Shaping a minibinder for a dihydrofolate reductase

The target, a dihydrofolate reductase from an unclassified Schitoviridae virus, poses a mixed chemical problem. At this site, oily methionine and leucine side chains lie among polar side chains and backbone groups, so a binder must cover the grease without leaving polar atoms stranded. All structures and binding outcomes here are computed predictions, not measurements.

Target: MHNYEKVLTALKSDNPTVTWYNHELSELFGLTKEQVHSSIRLLRRKGYTIDMCRLGGGKVSYKLRTKPMIVNAIVAAGNQGQIGFMGNLPWHDPKDLNWFKSLTMDCVCIAGHNTYMTLPTLSGRMVLEDNTDMSPEDYLASLGITEVWIIGGAKTYARYAHLIDRWHIGKIDYSGDADTFFDFNLIGKPKR

Starting binder, with 64 residues and three helices: MTLIEAYELIDNDPEFIKKKKEYRDAKKKYADDTPENIAKIKKHLKNPSTLPKELLEKYLSMSQ

This is the structural model for those sequences.
């Protein structure tokens, strides 16, 4: 188990009042203070937000930041749940594109790899690729924001379903070919 | 550097812009729905690009 993974395990306290001092992390895992600091730097590079407080006398505290966040999902689906065909939308519908834009303007969006690679530049929005090496909970917590939009595809909706607060479903009158489908059972999943 | 700041840099990276264009053009190249083209697109979709992760690592390693 890598040093940064040990430090991360300690920082993932569910109790928001828990604060970890550098000497406690050092003692708990048999690390030098420099190895603790290197682990914190590496966690920050991996996308974790870690608050640091200098307390005097070389004493430093660390806390993994978690913020209340609203997680939205937006999906346009055909009559049988169609959402994709050959890596593209199966349809062209300007009303759908306008609806999508109106809801996501000025927001941070998360897309699975195929969606991320095929999207044109979306002015006024910031699109991030989903990080499948992290749990959905950890990835969202790493963003340090209060609102996020899951924009597809099918595997990404499924990955985040238990965290989604609001589903925005656009119905498209389409019954043609597709190779990718939305699972409507995801909408009722319990949160947390 | 925050993750969002890193993705802003990725969006403007010339190599990434070129890769996305190649990715979209490959899908258009096979758009005529022959069995051979469908198989090529499915194979392409199974082999994801590593460039976004490589650029992310590059930009996150830079000091603020």
């Amino acid at each position: 188990m890598h040093n940064y993974e040990k430090v991360l395990t300690a920082l993932k306290s569910d109790n928001p009042t828990v604060t970890w001092y550098n000497h406690e992390l050092s003692e708990l895992f048999g690390l030098t203070k420099e190895q603790v600091h290197s682990s914190i730097r590496l966690l920050r590079r991996k996308g974790y937000t870690i608050d640091m407080c200098r307390l005097g006398g070389g004493k430093v505290s660390y806390k993994l930041r978690t913020k209340p966040m609203i997680v939205n999902a937006i999906v346009a689906a055909g009559n049988q749940g169609q959402i994709g065909f050959m890596g593209n939308l199966p349809w062209h519908d300007p009303k759908d594109l306008n609806w999508f834009k109106s809801l996501t303007m000025d927001c941070v969006c998360i897309a699975g790899h195929n969606t991320y690679m095929t999207l044109p530049t979306l002015s006024g929005r910031m699109v991030l690729e989903d990080n499948t090496d992290m749990s959905p909970e950890d990835y969202l917590a790493s963003l340090g924001i209060t609102e996020v939009w899951i924009i597809g595809g099918a595997k990404t909706y499924a990955r985040y379903a238990h965290l989604i607060d609001r589903w925005h479903i656009g119905k498209i009158d389409y019954s043609g070919d597709a190779d990718t489908f939305f699972d409507f059972n995801l909408i009722g999943k319990p949160k947390r | 550097m925050t993750l969002i700041e890193a993705y802003e840099l990725i969006d403007n990276d010339p190599e990434f812009i070129k890769k996305k264009k190649e990715y979209r053009d490959a899908k258009k190249k096979y758009a005529d729905d022959t069995p051979e083209n469908i198989a090529k697109i499915k194979k392409h979709l199974k082999n994801p690009s590593t460039l976004p992760k490589e650029l992310l690592e590059k930009y996150l390693s830079m000091s603020q």

Each design makes swaps in the current lead, initially the starting binder. All swapped residues belong to the binder.

Design 1. Could Y7I with L60E give the binder a tighter hold? Y7, in helix 1, rests against target Y116, L128 and E129 and hydrogen-bonds to the E129 backbone. L60, in helix 3, has no steady contact.

Result: No, a far looser predicted hold, with no reliable bound arrangement. Losing tyrosine's ring and hydroxyl is a plausible cause, though L60E could also unsettle the fold.

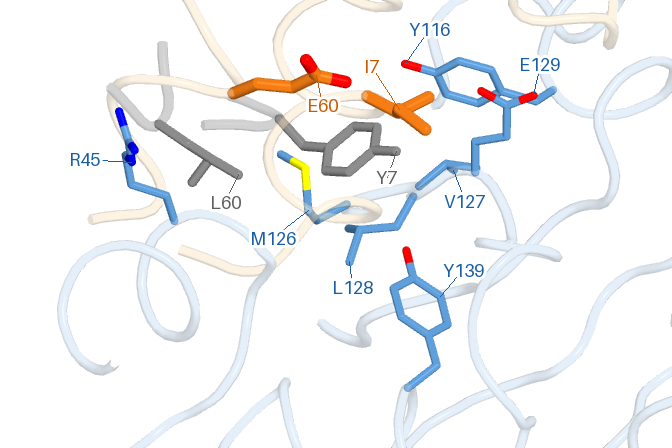
Y7I and L60E on the earlier pose near target Y116, L128 and E129, with old side chains gray, new ones orange and target residues blue. The close-ups each come from a single predicted structure, whose polar contacts are dashed; the text counts only contacts that most of the models share.

Design 2. Do Y7Q, K20R, R24K and L45T make a stronger binder, a weaker one, or no change? Y7 covers target Y116, L128 and E129. In helix 2, K20 hydrogen-bonds to the target backbone at Y116 and L119 and touches M117, while binder R24 grazes target T118 through P120. L45, in helix 3, brushes target G87 and N114.

Result: A much weaker binder is predicted, and its placement is uncertain. The contacts of Y7 and K20 may be missed, but no swap is isolated.

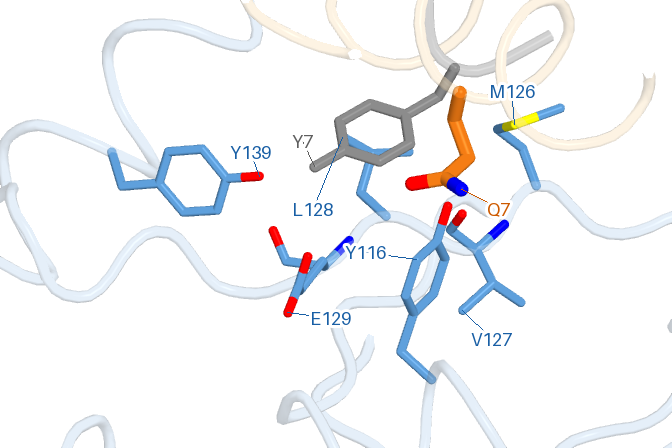
Y7Q on the earlier pose near target Y116, L128 and E129.

Design 3. Could K27L boost affinity? K27, in helix 2, lies against target G87 and T118.

Result: No, predicted binding falls sharply, and no dependable complex emerges. In this sequence, branched leucine may be a poor substitute for lysine's reach and charged tip.

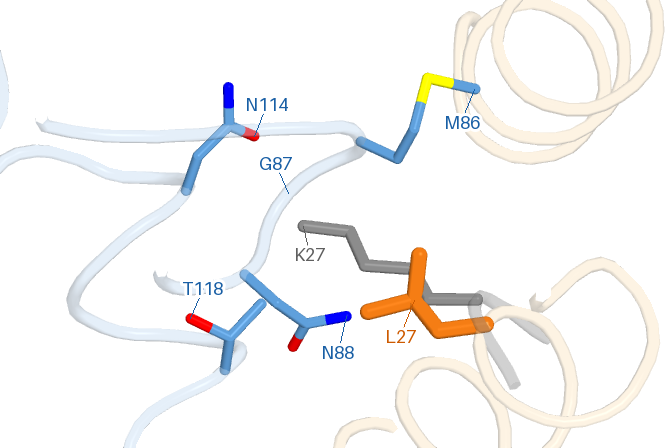
K27L on the earlier pose near target G87 and T118.

Design 4. Would K27M with P48A tighten or loosen the grip? K27 meets target G87 and T118, and P48, in helix 3, leans on target H113.

Result: Loosen it greatly, in the prediction, leaving the placement unresolved. Removing K27 is the feature shared with design 3, although this pair cannot assign blame.

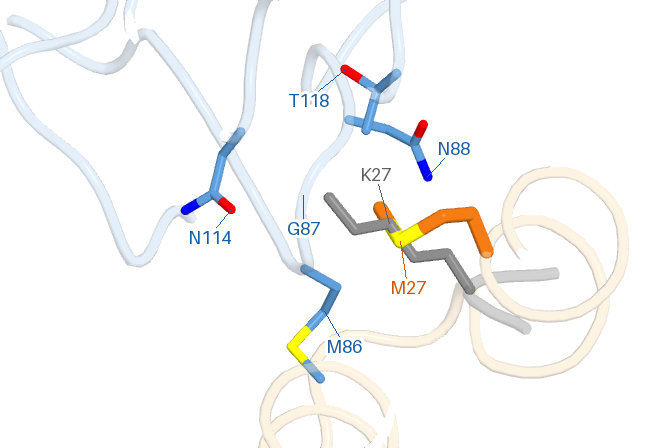
K27M on the earlier pose near target G87 and T118.

Design 5. What would you expect from D11N, K27L, A31R and L45K? D11, in helix 1, skims target Y116 and M126. K27 meets target G87 and T118, loop residue A31 has no steady contact, and L45 brushes target G87 and N114.

Result: Predicted binding strengthens, and all four swaps enter the current lead. N11 hydrogen-bonds to target Y116 and the V127 backbone. L27 keeps target G87, K45 grazes target N114, R31 stays free, and binder S49 gains target M117. Asparagine can donate hydrogen bonds where aspartate normally cannot, which may offset or alter the effect of K27L, but no single swap can be credited.

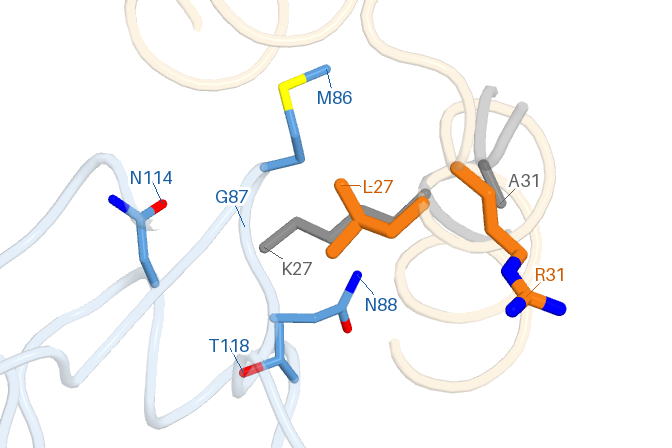
K27L and A31R near target M86, G87 and T118.

Design 6. How should S49Y compare with the current lead? S49, in helix 3, touches target M117 and forms a backbone hydrogen bond to H113.

Result: Modelled binding is badly impaired. Y49 rests on target H113 without that bond. Binder Y23, L27 and I41 lose their respective contacts with target N114, G87 and M86. With these neighbors, the large ring may fit only by disturbing the wider interface.

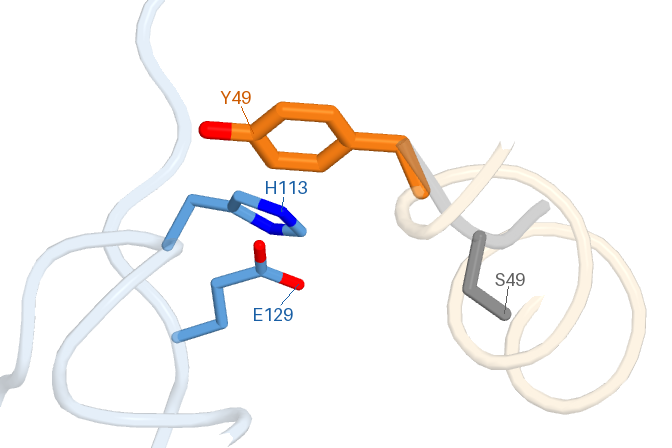
S49Y near target H113 and E129, with the old binder laid onto the new pose.

Design 7. Could Y7H with P48V give a tighter hold? Y7 covers target Y116, L128 and E129, while P48 meets target H113.

Result: No, the computed hold is far looser. The binder shifts, H7 retains only target L128, and V48 meets target M117. Binder L3 leaves target Y139 and L143, and N11 loses its bond to target Y116. Histidine may be too small and polar here, though V48 could contribute.

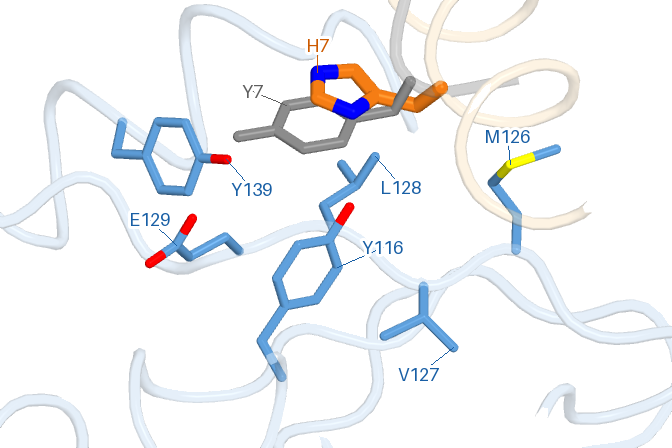
Y7H near target Y116, L128 and E129.

Design 8. Which bin suits S49A: stronger, weaker or unchanged? The serine contacts target H113 and M117.

Result: Much weaker, by prediction. A49 only brushes target H113, and binder Y23, L27 and I41 lose the same contacts as in design 6. Alanine retains the backbone groups, so the lost H113 bond suggests a change in local positioning.

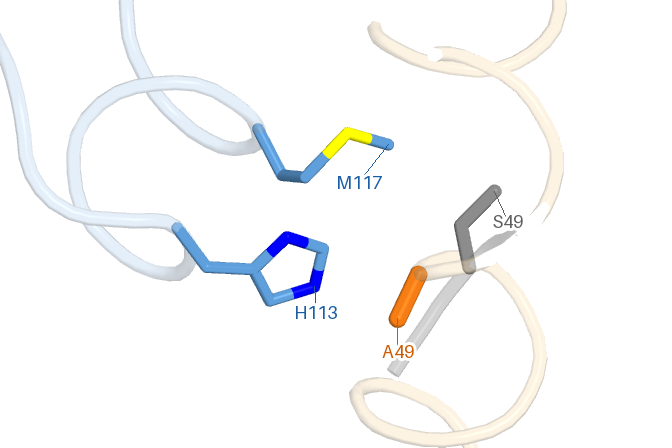
S49A near target H113 and M117.

Design 9. Could P48A alone boost affinity? The proline sits against target H113.

Result: Yes, predicted binding rises, and the swap is kept. A48 merely grazes target M117, but binder I4 gains target L128, R24 gains target P120, and K45 hydrogen-bonds to target N114. Binder L3, Y23 and L27 give up target L143, N114 and G87, respectively. Removing proline's backbone constraint may let helix 3 settle differently.

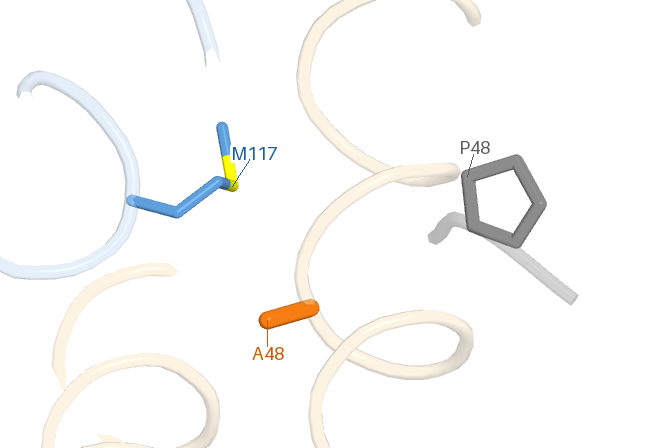
P48A near target M117, with the old binder laid onto the new pose.

Design 10. Would I10V tighten or loosen the grip? I10, in helix 1, only just reaches target Y116.

Result: The predicted grip tightens, and V10 joins the current lead. Its own contact remains marginal, while binder I4 gains target M126 and L27 regains target G87. Any benefit of the smaller side chain appears indirect.

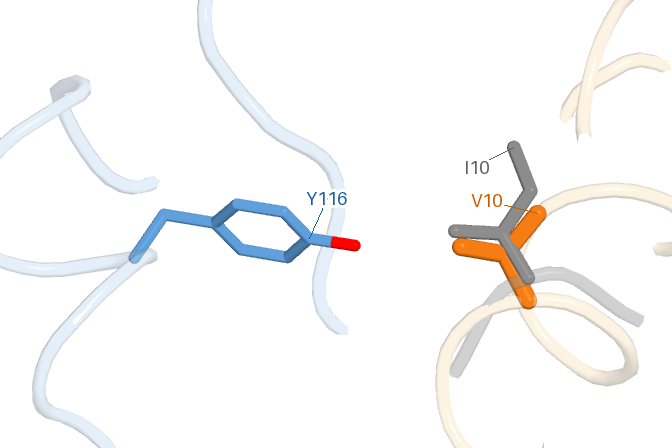
I10V near target Y116.

Design 11. What, if anything, should D33E do to binding? D33 sits in a loop without a steady target partner.

Result: Predicted binding stays about level, and D33 remains. E33 keeps the charge and also finds no partner, though binder I4 slips off target M126.

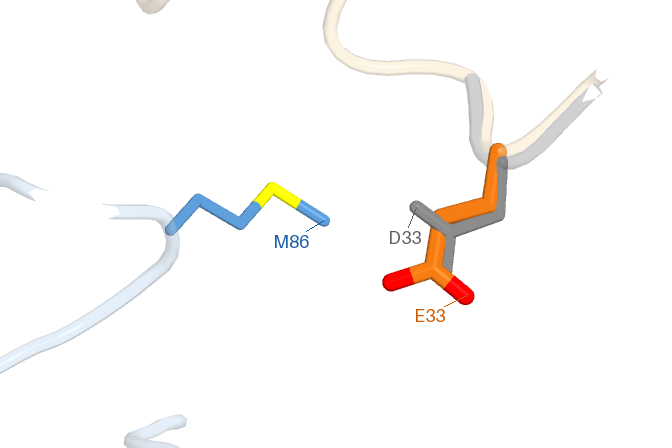
D33E with target M86.

Design 12. How should Y7W, E8M, K45N and P52W fare against the current lead? Y7 covers target Y116, L128 and E129, and neighboring E8 touches target M126. K45 bonds to target N114, and P52, in helix 3, rests on target Y116 and M117.

Result: Computed binding is severely impaired, with no trustworthy placement. Two tryptophans may crowd the surface around target Y116, and N45 may lack reach, but these effects cannot be separated.

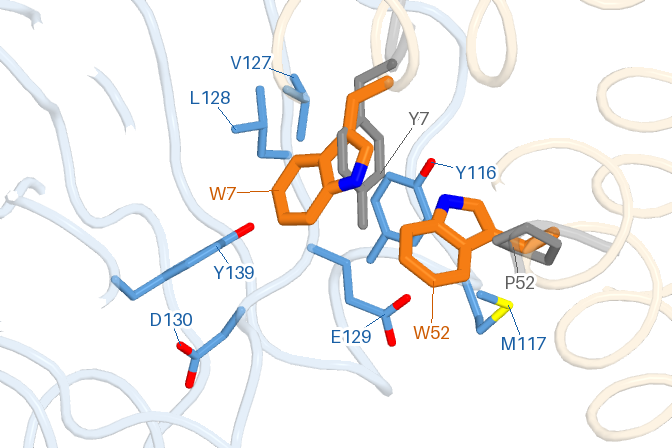
Y7W and P52W on the earlier pose near target Y116, M117 and L128.

Design 13. Could E8P, N12D, F16L and L27M tighten the hold? In helix 1, E8 touches target M126 and N12 skims target T121. In helix 2, F16 covers target Y116 and M117, and L27 meets target G87.

Result: No, the modelled hold is far looser and the arrangement uncertain. Proline may disrupt helix 1, and losing the F16 ring may also matter.

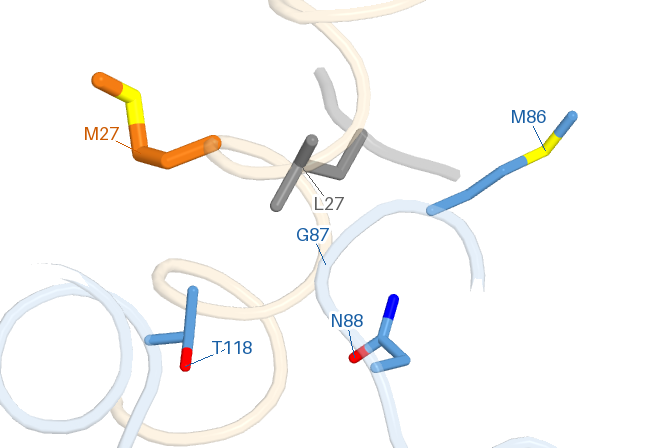
L27M on the earlier pose near target G87 and T118.

Design 14. Is the binder stronger, weaker or unchanged with N37G and S49Y? Both lie in helix 3, where N37 has no steady contact and S49 touches target M117.

Result: Much weaker in the prediction, with no clear bound position. Glycine may destabilize the helix, and the tyrosine may again lack room.

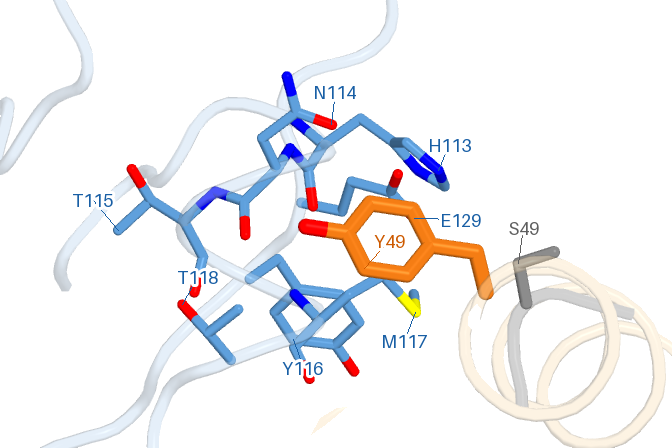
S49Y on the earlier pose near target H113, M117 and E129.

Design 15. Could S49Y with P52G boost affinity? S49 touches target M117, and P52, about a helical turn away, rests on target Y116 and M117.

Result: Yes, predicted binding improves, and both swaps are kept. G52 has no steady contact, but Y49 spans target H113, M117 and E129. Binder K45 now touches and hydrogen-bonds to target H113, and K53 forms a salt bridge with target E129. Binder E8 and F16 ease away from target M126 and M117, respectively. Removing proline plausibly makes room for the ring, although P52G is untested alone.

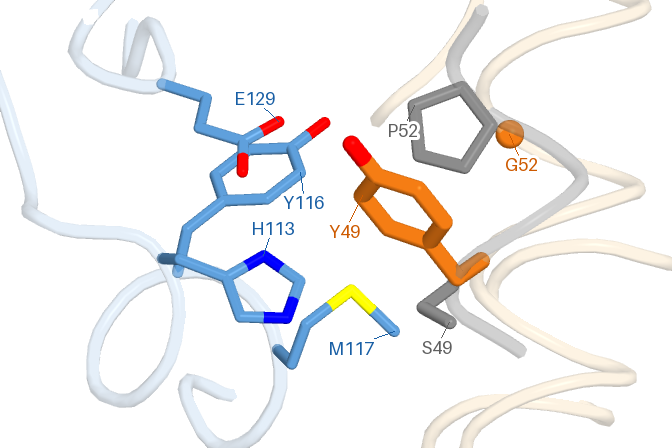
S49Y and P52G near target H113, Y116, M117 and E129.

Design 16. Would E8R tighten or loosen the grip? E8 now only brushes target M126.

Result: Neither, by prediction, so E8 stays. R8 makes no steady contact, suggesting that charge matters little here.

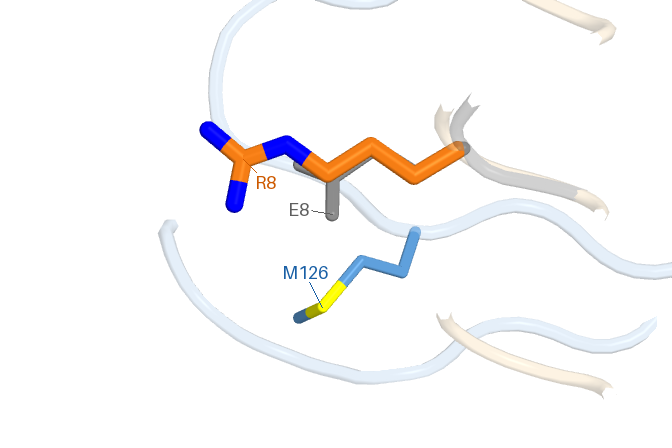
E8R near target M126.

The overall best is design 15, predicted to bind far better than the start. It carries I10V, D11N, K27L, A31R, L45K, P48A, S49Y and P52G.

Final binder: MTLIEAYELVNNDPEFIKKKKEYRDALKKYRDDTPENIAKIKKHKKNAYTLGKELLEKYLSMSQ

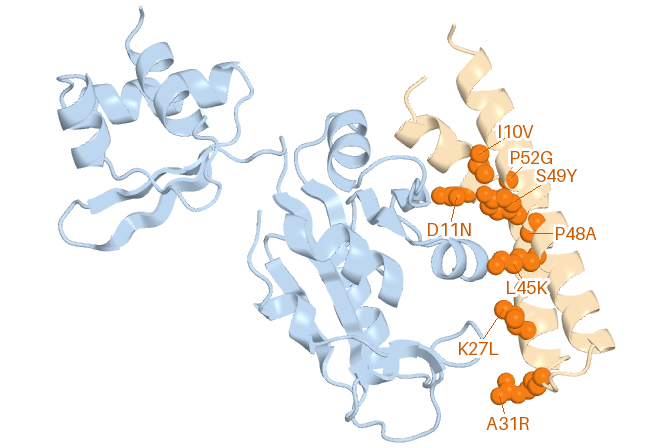
The final complex, with the target pale blue, the binder pale orange and side chains changed from the start as orange spheres.

The predictions favor hydrophobic coverage combined with well-placed hydrogen bond donors. In helix 1, oily L3 and I4 cover the target's L128 region, Y7 spans target Y116, L128 and E129, and N11 supplies an amide for target Y116 and the V127 backbone. In helix 2, aromatic F16 and Y23 cover target Y116 through T118, while long, basic K20 and R24 reach the target backbone. Loop residue R31 meets target M86.

In helix 3, they favor K45 for target H113 and N114, K53 for target E129, alanine over proline at 48, and tyrosine at 49 when paired with glycine at 52. They discourage changing S49 alone, or K27 alone in the starting sequence. Replacing Y7 or putting proline in helix 1 also looks risky, although those swaps appear only in combinations.